The target is profilin-1 (pfn-1) from Caenorhabditis elegans.

Target sequence: MSGWNAYIDTMTAAAPSIKRCAIVGAADGSVWARTEADNVFKASEEELKTFVALFNDVTQVPAKGADIEGVHYVVPRTEESLIFGKKENTGFFAVKTKSAVLIAVYEGPNEVAAQVRKAVESMQTYLNNAGY

Starting nanobody binder, numbered sequentially along the chain: EVQLVESGGGLVQPGGSLTLSCAASGFTFDDYALAWYRQAPGKKRELVAGISSGGDIVYMDSVKGRFTISRDNAKNSVYLQMNSLRAEDTAVYYCAAPKPPPEGYGFDYWGQGTLVTVSS

All structures and binding outcomes here are computed predictions, so experiments might show something different.

## Candidate 1

Suppose I57→T and P101→W are introduced into the binder. What happens to its binding?

Probably little: it is predicted to remain just as poor. The swaps put a small polar side chain in the CDR2 loop and a large aromatic one in CDR3. Neither this candidate nor the starting design can be placed reliably on the target, so there are no contacts to compare. Both swaps are dropped.

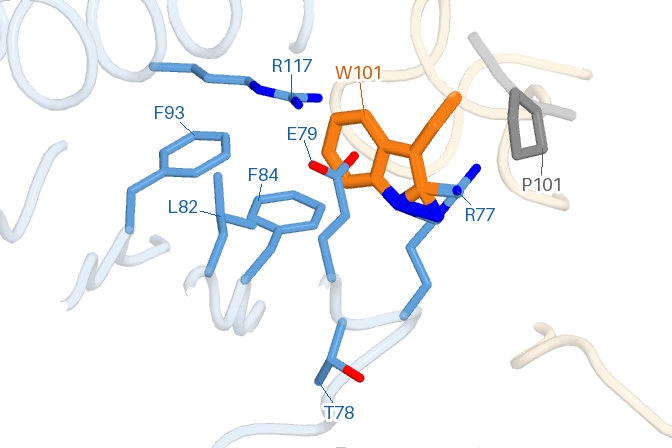
P101→W, with the old binder laid onto the new pose, showing the old side chain in gray, the new one in orange and target residues including R77, E79, F84 and F93 in blue. Dashes in these pictures mark polar contacts in a single prediction; some don't hold up in repeat predictions, and the text doesn't count them.

## Candidate 2

Does pairing D30→R with I57→T raise, lower or preserve binding to the target?

It raises predicted binding, making this the best design so far. The binder now adopts a defined position, yet its R30, in CDR1, makes no lasting contact and its T57 only grazes target H72. These contacts do not explain the gain. I57→T brings no benefit alongside P101→W, but neither of the present swaps is tested alone. Both carry forward.

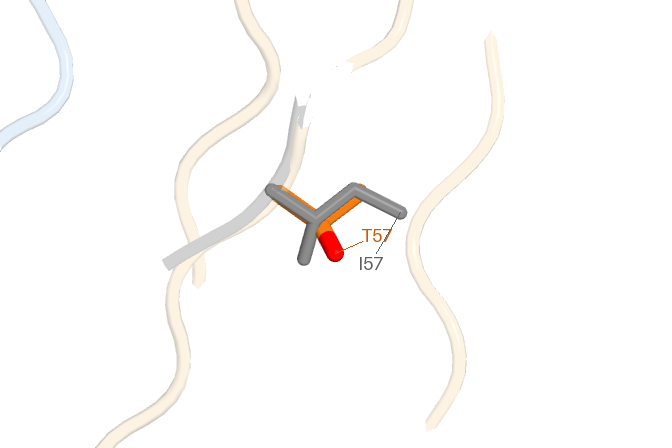
I57→T, with no target residue near enough to draw.

## Candidate 3

What's the verdict on S53→Y with Y59→W?

Unfavourable, with weaker predicted binding. Beforehand, binder S53 hydrogen-bonds to the backbone of target P62 and A63, and the backbone of binder Y59 bonds to target K87. Afterwards, no reliable binding arrangement emerges. A tyrosine ring may be too bulky where serine sits so close to the target's main chain, though the tryptophan could also contribute. Neither swap is kept.

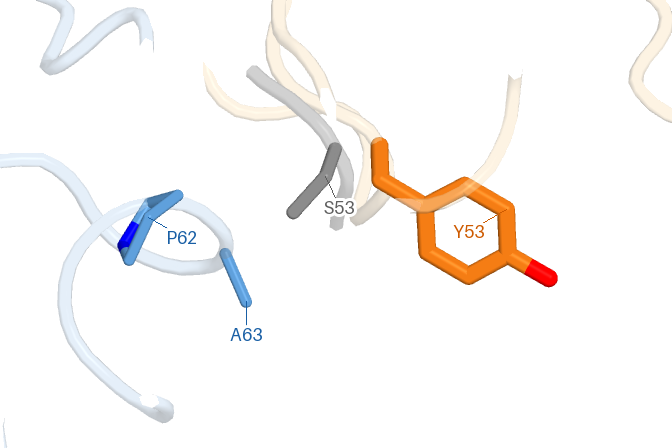
S53→Y beside target P62 and A63.

## Candidate 4

Does combining R30→D and A33→V favour or disfavour binding?

It disfavours binding in the model, and the pair is discarded. Binder A33 rests against target P76 and shares a backbone hydrogen bond with it, while binder R30 has no stable partner. With the swaps, the binder's placement becomes uncertain. Branched valine might crowd the close approach to target P76, but its effect cannot be separated from that of restoring aspartate.

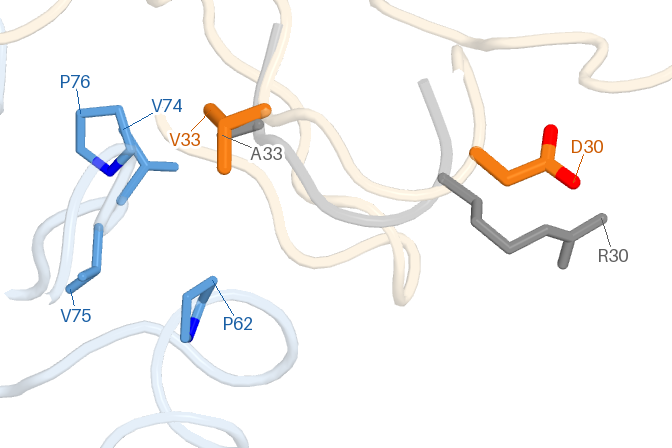
A33→V and R30→D, with target P62, V74, V75 and P76.

## Candidate 5

Should the variant with R30→D and A97→T be considered a downgrade from the best design so far?

Yes, a large predicted downgrade. Neither binder R30 nor A97 holds a steady contact with the target, so direct contacts do not explain why the modelled complex loses definition. Position 97 lies at the base of CDR3, where a branched side chain could disturb the loop, although the charge reversal at 30 may matter too. Both swaps are dropped.

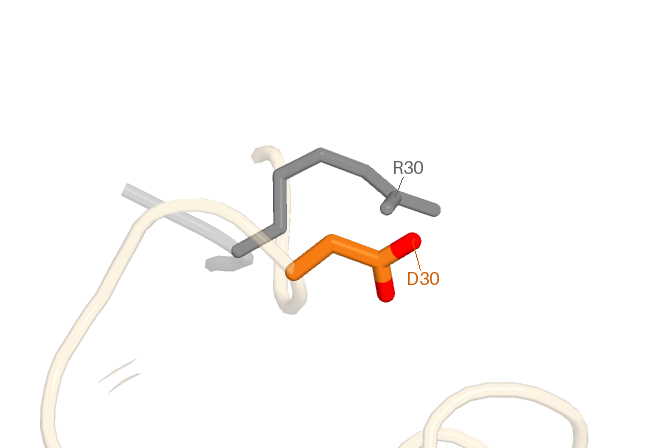
R30→D, with no target residue within drawing range.

## Candidate 6

What do L34→M and P100→E do to the binder's affinity for the target?

Nothing meaningful; predicted affinity holds steady. Binder position 34 lacks a lasting contact in either form, and position 100 only brushes target R77, even with glutamate's complementary charge. Elsewhere, binder D56 gains packing against target H72 while binder L47 loses it against target K87. The best design so far is unchanged.

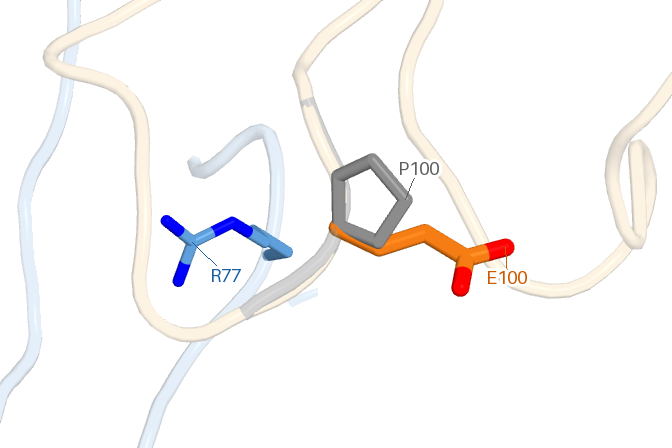
P100→E near target R77.

## Candidate 7

Suppose L34→M, S52→G and S53→T are introduced together. What happens to binding?

It likely improves a great deal, and this becomes the best design so far. Binder M34 still has no steady target contact. In CDR2, replacing S52 with glycine removes a hydrogen bond to the backbone of target A63, leaving light contact with target P62 and V74. Binder T53 keeps hydrogen bonds to target P62 and A63 and now also nestles against P62, while binder D56 settles against target H72.

Glycine's small size and flexibility may let the loop fit more closely, and threonine offers an extra methyl group for packing. No single swap can be credited from this comparison.

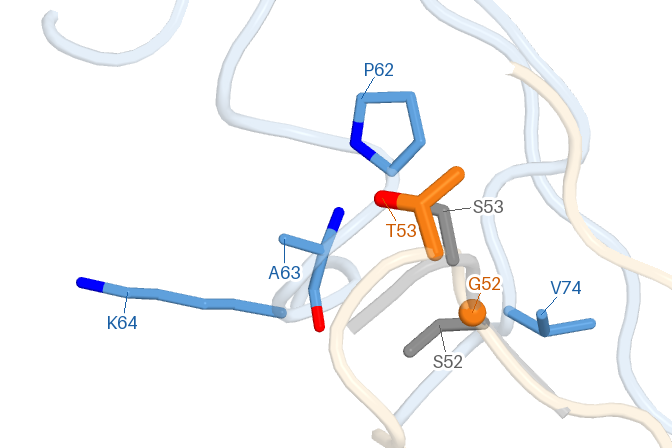
S53→T and S52→G, with target P62, A63, K64 and V74.

## Candidate 8

Does the set A33→V, I51→V, D56→W, V58→M and E103→W raise, lower or preserve binding?

It lowers predicted binding sharply and is discarded. Binder I51 only skims target V74, but the other swaps disturb firmer contacts. Binder A33 bonds to target P76, binder D56 lies against target K64 and hydrogen-bonds to H72, binder V58 covers target H72, Y73 and V74, and the backbone of binder E103 bonds to target R77.

After the swaps, no dependable pose remains. Two bulky tryptophans in place of acidic residues could spoil both shape and charge matching, and A33→V again accompanies a loss, but the cause is not isolated.

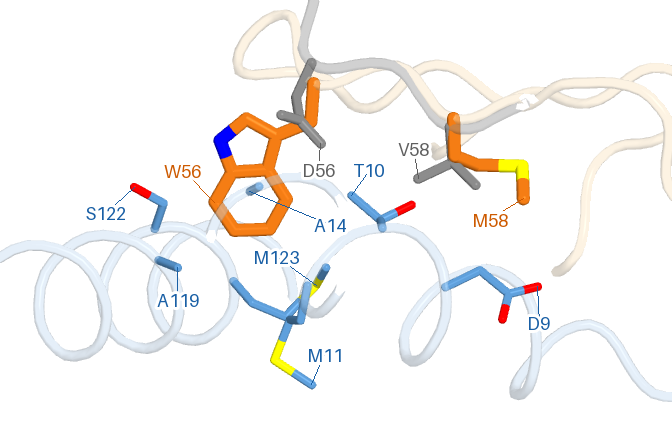
D56→W and V58→M, with the old binder laid onto the new pose, shown with target residues including D9, M11, A119 and M123.

## Candidate 9

What's the verdict on Y32→R, T53→A, V58→M and P101→N?

Strongly unfavourable, with much weaker predicted binding. Binder Y32 lies against target R77, whereas R32 merely grazes target P76, perhaps because the arginines repel. Binder A53 keeps the backbone bond to target P62 but loses the packing there and the bond to A63. Binder M58 retains target V74 but trades H72 and Y73 for K87.

Binder N101 stays against target R77 and E79. It and binder G104 gain hydrogen bonds to R77, and binder Y105 reaches target F93. However, binder A33 loses its backbone bond to target P76, and target K87 loses its hydrogen bond with binder Y59 and salt bridge with binder D61. The new CDR3 contacts apparently cannot offset such widespread losses, and no swap is kept.

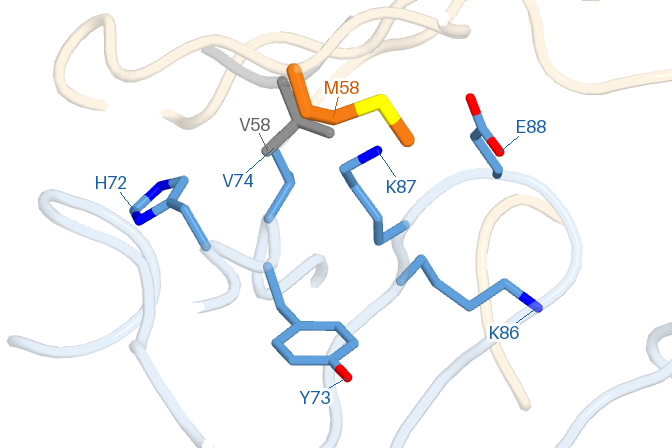
V58→M, with target H72, Y73, V74, K86, K87 and E88.

## Candidate 10

Do R30→D, T53→S, G55→D, V58→I and P100→E together favour or disfavour binding?

They slightly favour predicted binding, and all five enter the best design so far. Binder I58 keeps target Y73 and V74 and exchanges H72 for K87, while binder Y59 and D61 lose their bonds to that lysine. Binder S53 preserves threonine's contacts, so the methyl group appears dispensable. Binder positions 55 and 100 still only brush target A63 and R77, respectively, and position 30 remains without a partner.

The contacts do not clearly explain the small gain. The result does suggest that binder R30 is unnecessary in this background.

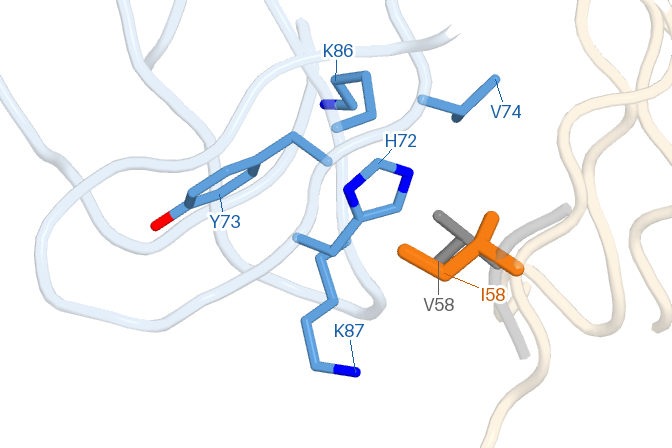
V58→I, with target H72, Y73, V74, K86 and K87.

## Candidate 11

Should the G54→A and I58→V variant be considered a downgrade from the best design so far?

No, it is predicted to be essentially a lateral move. Binder A54 presses against target A63, which glycine only skims. Binder V58 shifts back from target K87 to H72, and binder Y59 and D61 recover their bonds to K87. Exposed polar bonds compete with water, which may be why regaining them adds little. The swaps are not retained.

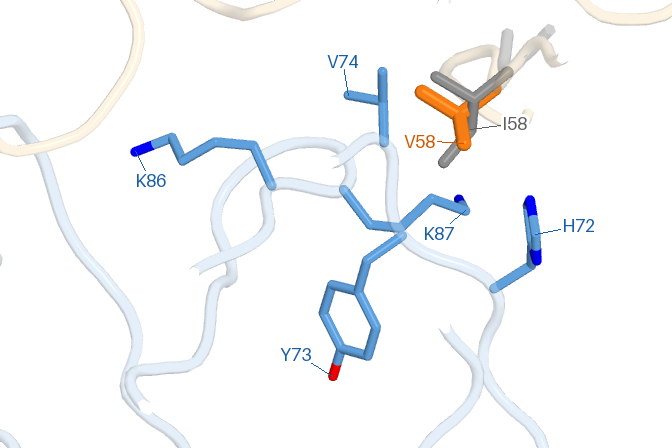
I58→V beside target H72, Y73, V74, K86 and K87.

## Candidate 12

What do I58→V, P101→T and P102→G do to affinity?

Nothing meaningful; computed affinity stays level, and the swaps are dropped. Binder V58 again reaches target H72, and the bonds from binder Y59 and D61 to target K87 return, though binder L47 loses contact with K87.

In CDR3, T101 gives up proline's packing against target R77 and E79. The backbone at binder position 102 switches its hydrogen bond from target R117 to R77, while binder E103 loses its bond to R77 and leans on R117. The loop seems able to exchange contacts between these arginines at little cost.

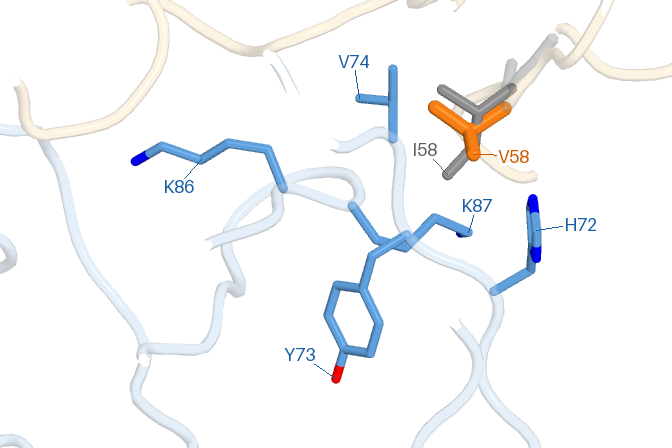
I58→V, shown with target H72, Y73, V74, K86 and K87.

## Candidate 13

Suppose I51→V is introduced alone. What happens to binding?

Probably little change at all. Either side chain at this CDR2 position makes only glancing contact with target V74, so removing one carbon plausibly takes little from the interface. The binder keeps I51.

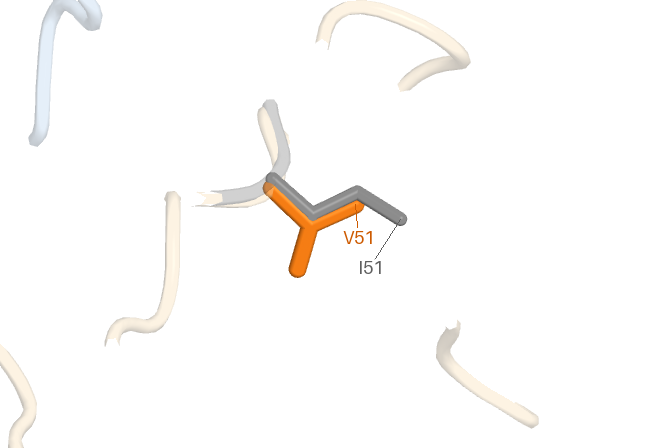
I51→V, with no target residue close enough to appear.

## Candidate 14

Does I51→V with S53→T raise, lower or preserve binding?

It preserves predicted binding. Binder V51 still just skims target V74, and binder T53 repeats serine's contacts with target P62 and A63. Binder D55 gains a backbone bond to A63 without evident benefit. Since I51→V alone is neutral, serine and threonine look interchangeable here, which hints that candidate 7 owes its gain to its other swaps. Neither change carries forward.

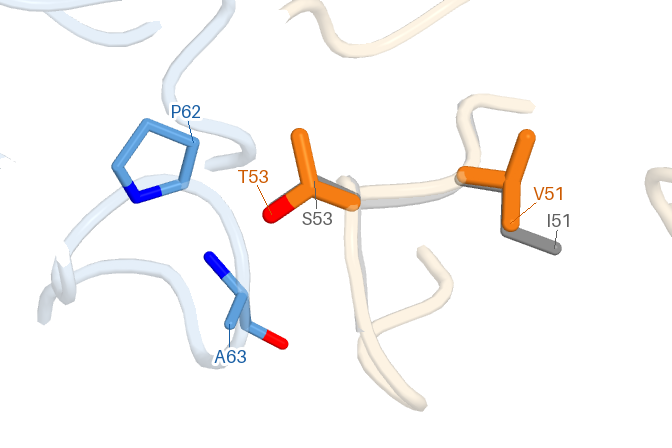
S53→T and I51→V, with target P62 and A63.

## Candidate 15

What's the verdict on I58→H with E103→Q?

Unfavourable, with weaker binding expected. Binder Q103 retains the backbone hydrogen bond to target R77, but binder H58 loses target Y73 and V74, keeping only K87. In the binder's framework, L47 parts from target K87 and E88, and M60 from E88. Polar, flat histidine probably suits this hydrophobic patch less well than isoleucine, although removing a negative charge near target R77 could also matter. Both swaps are discarded.

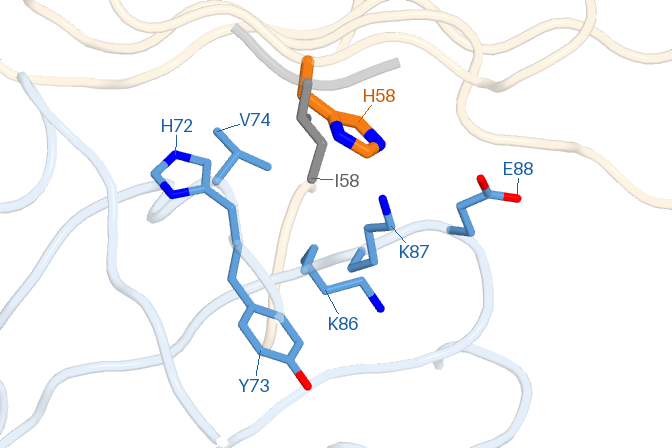
I58→H, with target H72, Y73, V74, K86, K87 and E88.

## The overall best design

Candidate 10 is the best overall, with far better predicted binding than the start. Its net swaps are L34→M, S52→G, G55→D, I57→T, V58→I and P100→E.

Final sequence: EVQLVESGGGLVQPGGSLTLSCAASGFTFDDYAMAWYRQAPGKKRELVAGIGSGDDTIYMDSVKGRFTISRDNAKNSVYLQMNSLRAEDTAVYYCAAPKEPPEGYGFDYWGQGTLVTVSS

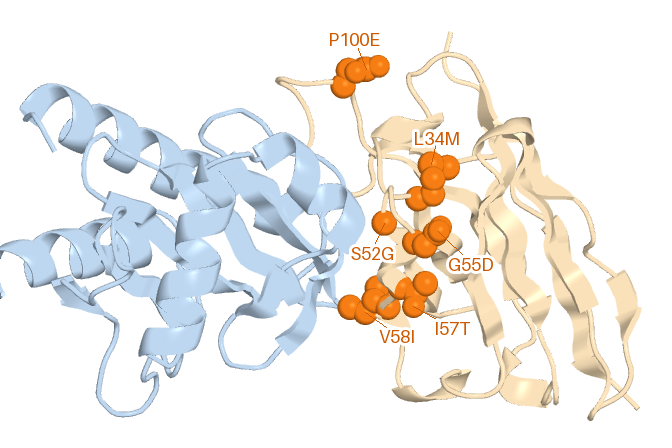
The whole final complex, with the target in pale blue, the binder in pale orange and side chains that differ from the start as orange spheres.

## What this target wants from a binder

The predictions favour compact residues where the two backbones meet: alanine at binder position 33 against target P76, and serine or threonine at 53 against target P62 and A63. Binder D56 adds a polar contact with target H72 and packs beside target K64. At binder position 58, they favour valine or isoleucine, branched hydrophobic side chains that cover target Y73 and V74. The strongest predicted designs also share M34, G52 and T57, whose individual contributions remain unresolved.

Aromatic and proline rings supply much of the remaining modelled interface. Binder Y32, P98 and P101 surround target R77, binder Y105 lies on target A113, A114 and R117, and binder F107 covers target V74, P76 and K86. The CDR3 backbone bonds to target R77, N110 and R117, while binder L47 and M60 add framework packing around target E88. Binder positions 51, 54 and 100 to 102 tolerate some variation.

The predictions argue against bulky aromatics at binder positions 53 and 56, valine at 33, arginine at 32, and methionine or histidine at 58. Each of these appears only alongside other swaps, so these cautions are inferences.